The target was an SRPBCC family protein from Acidimicrobiia.

Target sequence: MKVTWFSARNISLSTVPVPLEEIWTLITDPSTLASLTPLVRSIEASGSHWRWTLNGIEGLGLKVEPEFTERMEFTHQEQIVFAHDPPEGANERASVEGVYDFVPVGTHSTELKVDLTLAVNLPLPRLSRPAVESIMHTSMRLTGQRFASNLYTQLGLDPDDVDIAELPVPKR

Starting minibinder: SELEEEAQRKIMEYANEQYKKMLKEYEEKVKEIEEERGGELTEEEKEEYLYNAHARFLEKLREYAYEKEEELEEEEEEQ

The two are predicted to dock like this:
């Protein structure tokens, strides 16, 4: 079975009407971050290395539960950087690379910029790359909306007030 | 190559059609279950159904894409 790496990048910007510290506290806790992120079963932290486990795929007698390991770099109340850093010898089939940026807006609001690249290794031929990556872009947008809604709910805000702007991805 | 680009276009068209169909069937299934149950599914329940719907979609796309890859290889050998 041939396997191919597929990737998609999404950059989003939102202003959340709560102080930065409240968002930071939620997002820097592995258990809380997992509960905010759609389809994530758990995040297990070992120092700076966080192991993400996604919910399994069940159907037609097949179940797969992807795991991937991210090196997390925290700059207190400014930035979180994600970098794929699997254990030696591991063959991880998914990863996220990217950055969360936090900027206070006055005393009661926070600008949150999320710049993520999702990569997955699937048993699909390279000919399918444009189709698969297009679907990945759509899925990232939907996941970003759900993450923001979950975050709003956790903060005691109305999830219907979520307002996310997608920013253009710089060309390489 | 023009043959490779045509194969990618066919795969893209198939993927777009099947993905839209999958989303529509998912939404109809959720609505049907909620009506029968007399209450809304939790977000976790909906996510699980949608994730499994994606899995079935990917299997169909895999089958179609490999078929197009085989056709492309045969066409290239005939040239």
């Amino acid at each position: 079975m041939k396997v191919t790496w597929f990737s998609a990048r999404n950059i989003s910007l939102s202003t959340v009407p709560v102080p930065l510290e409240e968002i930071w506290t939620l997002i820097t806790d592995p258990s809380t971050l997992a509960s905010l992120t759609p389809l994530v079963r758990s995040i297990e932290a070992s120092g700076s290395h966080w192991r993400w486990t996604l919910n399994g795929i069940e159907g037609l007698g097949l179940k797969v539960e992807p795991e991937f390991t991210e090196r997390m770099e925290f700059t207190h109340q400014e930035q979180i950087v994600f970098a794929h850093d699997p254990p030696e010898g591991a063959n991880e089939r998914a990863s996220v690379e990217g950055v969360y940026d936090f900027v206070p807006v006055g005393t009661h609001s926070t600008e949150l910029k999320v710049d993520l690249t999702l990569a997955v290794n699937l048993p699909l031929p390279r000919l399918s790359r444009p189709a698969v990556e297009s679907i990945m872009h759509t899925s990232m947008r939907l996941t970003g909306q759900r993450f923001a809604s979950n975050l709003y709910t956790q903060l005691g805000l109305d999830p219907d007030d979520v307002d996310i702007a997608e920013l253009p991805v710089p060309k390489r | 190559s023009e043959l490779e680009e045509e194969a990618q276009r066919k795969i893209m068209e198939y993927a777009n059609e099947q993905y839209k169909k999958m989303l529509k069937e998912y939404e109809e299934k959720v609505k049907e279950i909620e009506e029968e149950r007399g209450g809304e599914l939790t977000e976790e329940e909906k996510e699980e159904y949608l994730y499994n719907a994606h899995a079935r979609f990917l299997e169909k796309l895999r089958e179609y894409a490999y078929e197009k890859e085989e056709e492309l290889e045969e066409e290239e050998e005939e040239q």

Every structure here was modeled and every verdict on binding is a prediction from those models, not a measurement.

The first step put threonine in place of Tyr51 and alanine in place of Glu78, both on the binder's second helix. Tyr51 had lain against the target's Asn55, Gly56 and Ile57, hydrogen bonding to the Asn55 backbone, while Glu78 had no lasting contact. The pair came out ahead in the prediction and became the parent, the design on which further mutations were made.

Thr51 touched only Ile57 and Ala78 touched nothing, but the binder's Glu47 gained a hydrogen bond to the target's Leu39 backbone. A smaller residue at 51 may have let the helix settle closer, though neither mutation was tested alone.

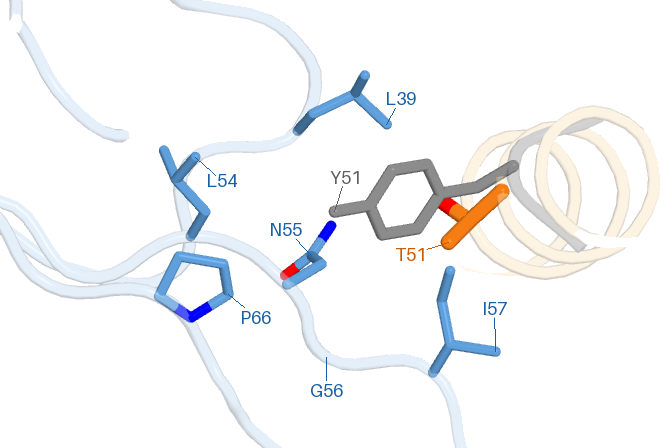
Threonine in place of Tyr51 near target Asn55, Gly56 and Ile57, with the old side chain gray, the new one orange and the target's residues blue. Throughout, dashed lines are the polar contacts of just the one model drawn; the discussion ignores those that don't recur across predictions.

Next came phenylalanine in place of Tyr19, a first-helix residue resting on the target's Ile135 and Thr138. Predicted binding was essentially unchanged, and the parent stayed. Phe19 kept only Ile135, suggesting that the hydroxyl added little.

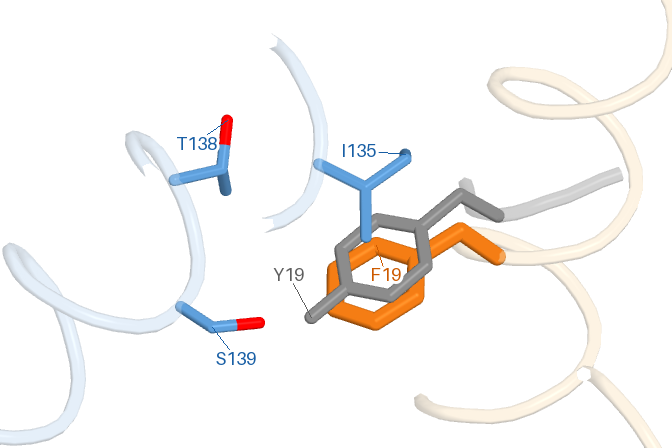
Phenylalanine in place of Tyr19, with target Ile135, Thr138 and Ser139.

The third step combined glutamine in place of Ile11 with valine in place of Glu47. Ile11 had packed against the target's Leu127 and Ser128. Glu47 had touched its Pro38 and Leu39, hydrogen bonded to Asn55 and the Leu39 backbone, and formed a salt bridge with Arg146. This variant was expected to be a weaker binder and was dropped.

Gln11 hydrogen bonded to Ser128 and reached Ala131 but left Leu127, while Val47 only grazed Leu39 and Asn55. Losing either the nonpolar packing or the carboxylate's network could explain the result.

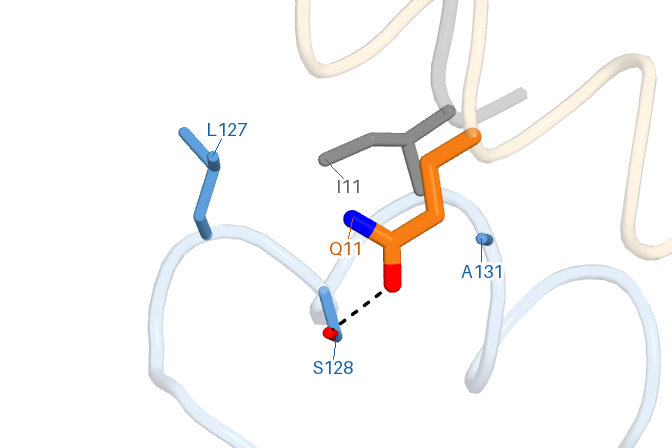
Glutamine in place of Ile11, with target Leu127, Ser128 and Ala131.

Then came methionine in place of Tyr19, the ring on the target's Ile135 and Thr138, with tyrosine back in place of Thr51, which had touched its Ile57. Together they were predicted to weaken binding, and neither was kept.

Met19 found no stable partner. Tyr51 contacted the target's Gly56, Ile57 and Glu58 backbone, but the binder's Glu47 lost its bond to Leu39. That echoed the first step, hinting that bulk at 51 disturbs position 47, although the missing ring at 19 could equally be responsible.

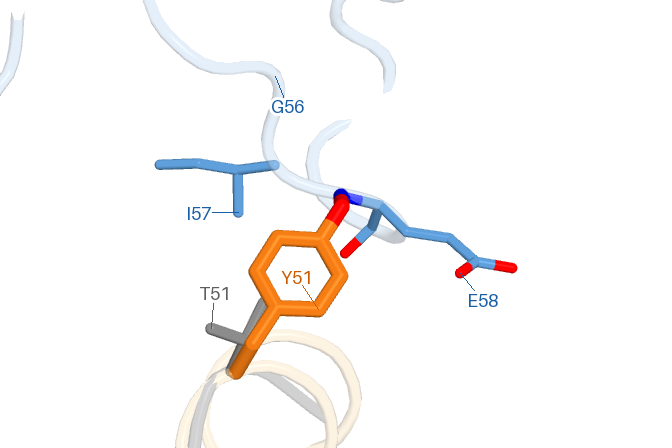
Tyrosine in place of Thr51, with target Gly56, Ile57 and Glu58 and the old binder laid onto the new pose.

The fifth step tried tyrosine in place of Ala55, which sat against the target's Ile57, and glutamate in place of Lys68, which brushed its Leu127. The prediction hardly moved, so the parent remained. Tyr55 added the target's Leu60 and Glu68 stayed marginal, while the binder's Arg62 lost a hydrogen bond to the target's Pro123 backbone. Gains and losses may have canceled.

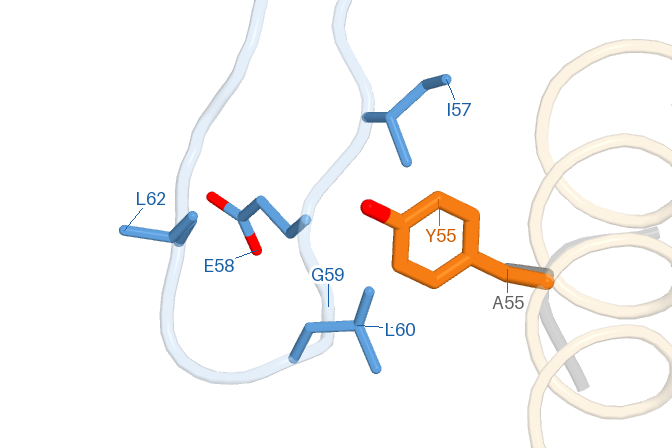
Tyrosine in place of Ala55, with target Ile57 and Leu60.

Lysine in place of Glu44 followed, at a second-helix position with no regular hold on the target. The mutation was computed to be favorable and was carried forward.

Lys44 hydrogen bonded to the backbone of the target's Ala34, Thr37 and Val40, and leaned on Ser35. Where a helix gives way to a loop, backbone carbonyls are often left exposed. Lysine's positive amino group can donate to several at once, which glutamate cannot, and this probably explains the gain.

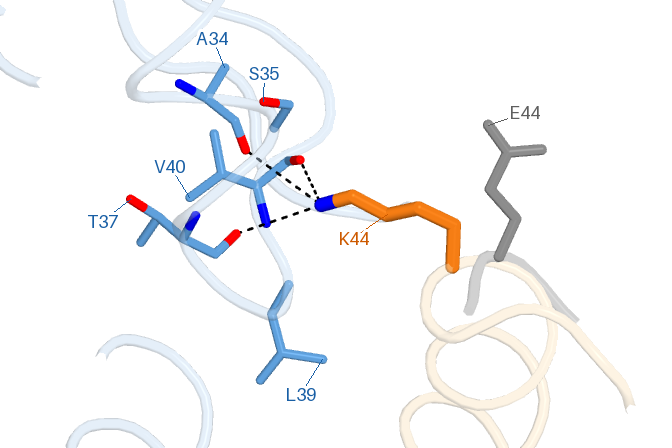
Lysine in place of Glu44, with target Ala34, Ser35, Thr37 and Val40.

The seventh step put glycine in place of Ala7, which had packed on the target's Leu127, and tyrosine in place of Lys68, which had only skimmed it. This design came out behind in the prediction and was set aside.

Tyr68 reached Leu127, but Gly7 lost it, and the binder's Arg62 again let go of the Pro123 backbone. Glycine removes a methyl group and tends to loosen helices, making it a plausible cause, but the tyrosine could not be excluded.

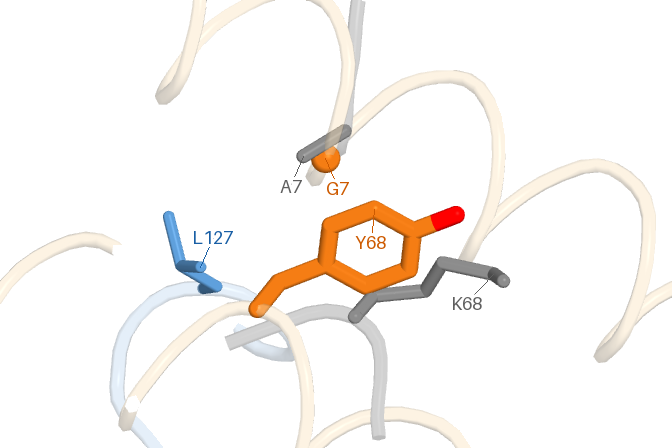
Tyrosine in place of Lys68 and glycine in place of Ala7, with target Leu127.

Serine in place of Ala55 revisited the contact with the target's Ile57. It was expected neither to help nor to hurt, and alanine stayed. Ser55 traded that packing for a hydrogen bond to the target's Glu58 backbone, apparently an even exchange.

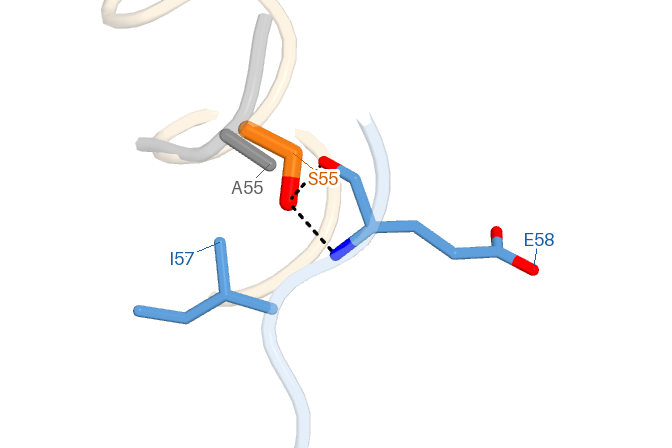
Serine in place of Ala55, with target Ile57 and Glu58.

The ninth step introduced aspartate in place of Tyr66, whose ring had lain on the target's Lys2 and Pro125. Computed binding stayed level, and the parent stood. Asp66 scarcely reached Pro125, so the ring's contacts seemed dispensable.

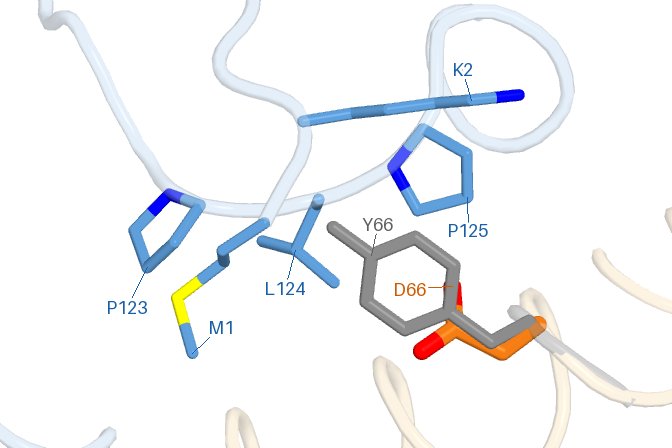
Aspartate in place of Tyr66, with target Lys2 and Pro125.

Next was tyrosine in place of Leu61, a second-helix residue in light contact with the target's Leu124 and Val132. It was predicted to weaken binding by a large margin and was discarded.

Tyr61 pressed on the target's Leu124, Ser128, Ala131 and Val132, and hydrogen bonded to the Ser128 backbone. Meanwhile the binder's Gln8 lost the target's Pro130, and its Met12 lost Ser134. The ring probably wedged the first helix away, so more contacts at one position did not make a better interface.

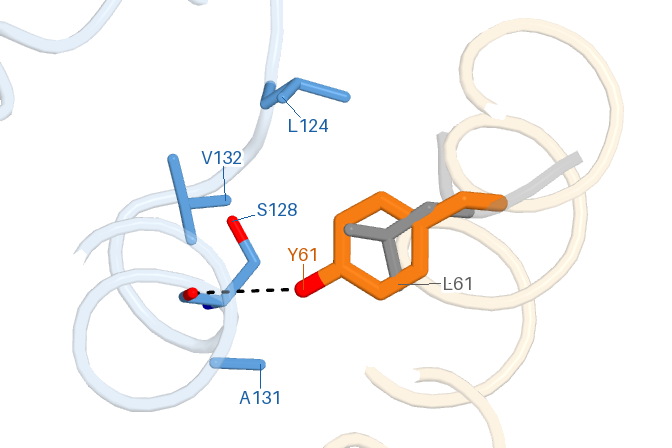
Tyrosine in place of Leu61, with target Leu124, Ser128, Ala131 and Val132.

The eleventh step put glutamine in place of Glu43, which had just reached the target's Asn150. The prediction was a tie, leaving the parent in place. Gln43 hydrogen bonded to Asn150, but such a bond may do little more than replace one with water.

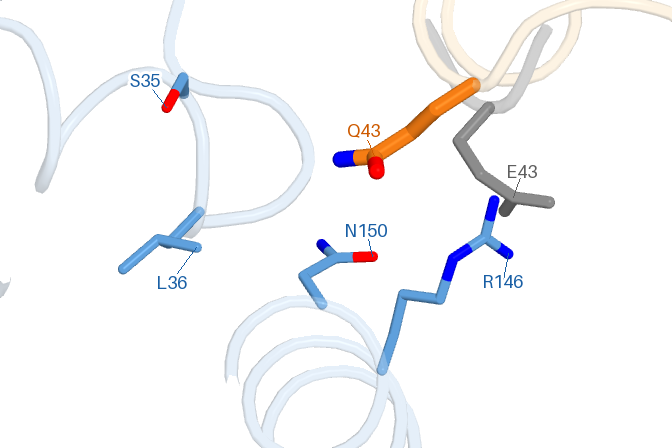
Glutamine in place of Glu43, with target Arg146 and Asn150.

Then came aspartate in place of Glu47, which in this parent touched the target's Pro38 and Leu39 and bonded to the Leu39 backbone. The variant was expected to be a stronger binder and became the parent.

Asp47 kept those contacts, adding a salt bridge with the target's Arg146 and a backbone hydrogen bond to Asn55. The binder's Leu50 also met the target's Leu39, and its Ala15 met Ile135. Glutamate had reached Arg146 in earlier models, so the likely advantage was a shorter, less flexible side chain holding the same charge in a snugger fit.

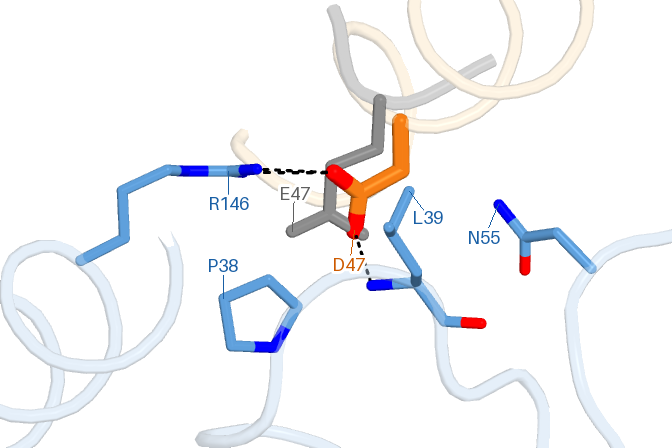
Aspartate in place of Glu47, with target Pro38, Leu39, Asn55 and Arg146.

The thirteenth step tried glycine in place of Glu69, at the fringe of the target's Pro125 and Leu127. Predicted binding held steady, and the mutation was not retained. Gly69 remained faintly in touch with Leu127, and Asp47 lost its bond to the target's Asn55, suggesting that neither that bond nor the glutamate was essential.

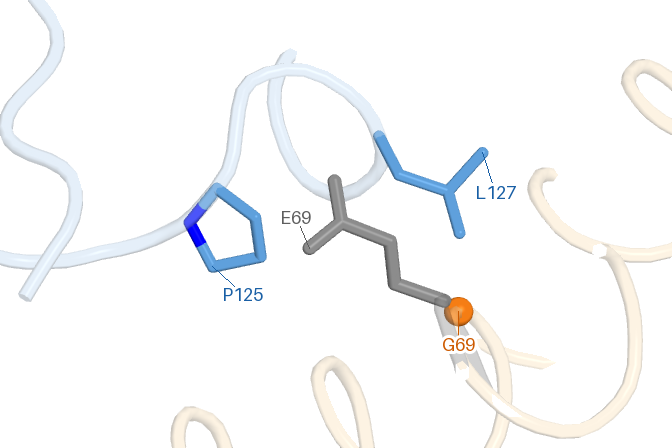
Glycine in place of Glu69, with target Pro125 and Leu127.

Glycine in place of Ala55 removed a methyl group that by now only brushed the target's Ile57. It made no real difference to the prediction, and the parent stayed. Gly55 grazed the target's Ile57 and Glu58. With tyrosine and serine also tolerated, this position appeared to carry little weight.

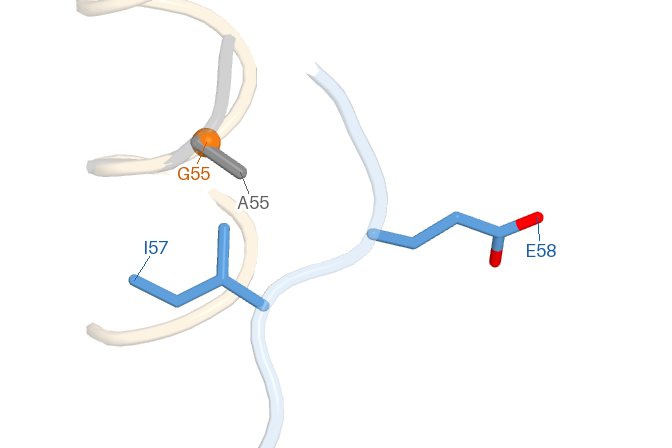
Glycine in place of Ala55, with target Ile57 and Glu58.

The following step put asparagine in place of Arg62, which had rested on the target's Pro123 and Leu124 and bonded to the Pro123 backbone. It was computed to be neutral and was not adopted. Asn62 kept that bond and touched the target's Leu60, so a positive charge seemed unnecessary here.

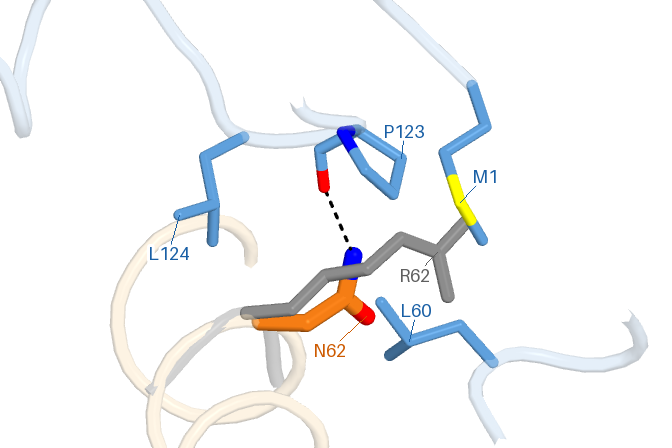
Asparagine in place of Arg62, with target Leu60, Pro123 and Leu124.

Lysine in place of Gln8 altered a first-helix residue lying on the target's Leu127 and Pro130. Expected binding was much the same, and glutamine stayed. Lys8 held only Leu127, suggesting that the Pro130 contact alone mattered little.

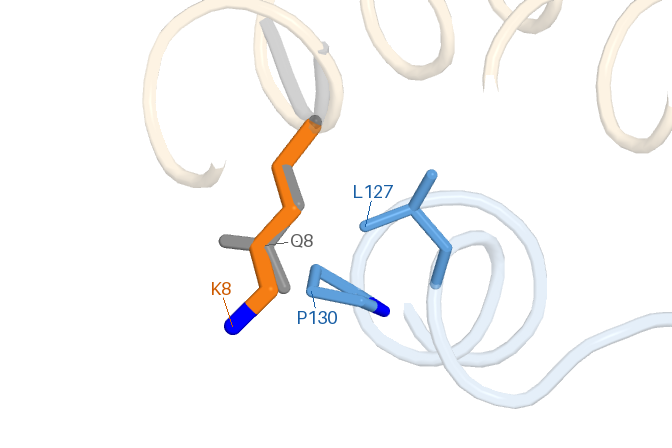
Lysine in place of Gln8, with target Leu127 and Pro130.

The best design was therefore the one from the twelfth step, carrying Lys44, Asp47, Thr51 and Ala78. It came out far ahead of the start in the prediction, with a confidently modeled interface.

Final sequence: SELEEEAQRKIMEYANEQYKKMLKEYEEKVKEIEEERGGELTEKEKDEYLTNAHARFLEKLREYAYEKEEELEEEEEAQ

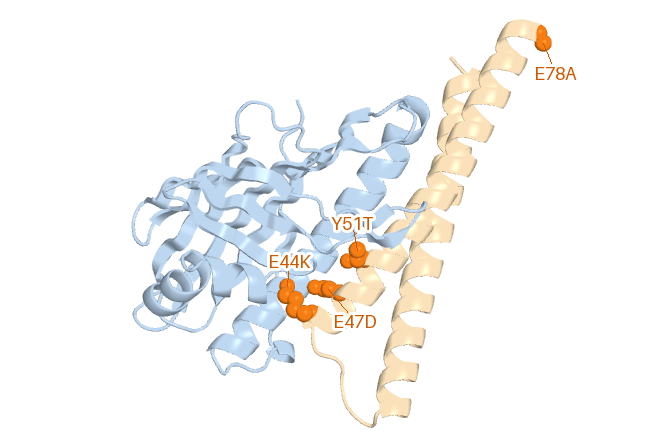
The final complex, with the target pale blue, the binder pale orange and the side chains that differ from the start as orange spheres.

For this target, the predictions favored two complementary regions. One was polar, with lysine at binder position 44 facing the backbone of the target's Ala34, Thr37 and Val40, and aspartate at 47 between its Leu39 and Arg146. A compact residue at 51 probably supported this arrangement. The other was largely nonpolar, with the binder's Ala7 and Ile11 on the target's Leu127, Met12 on Ala131, and rings at 19 and 57 on Ile135, though these were untested or mostly changed in pairs.

Binder positions 8, 43, 55, 62, 66 and 69 tolerated the replacements tried, and extra hydrogen bonds at 43 and 55 brought no predicted gain. The predictions argued most strongly against a bulky ring at 61. More tentatively, they discouraged giving up the acid at 47, the ring at 19 or the packing around Leu127.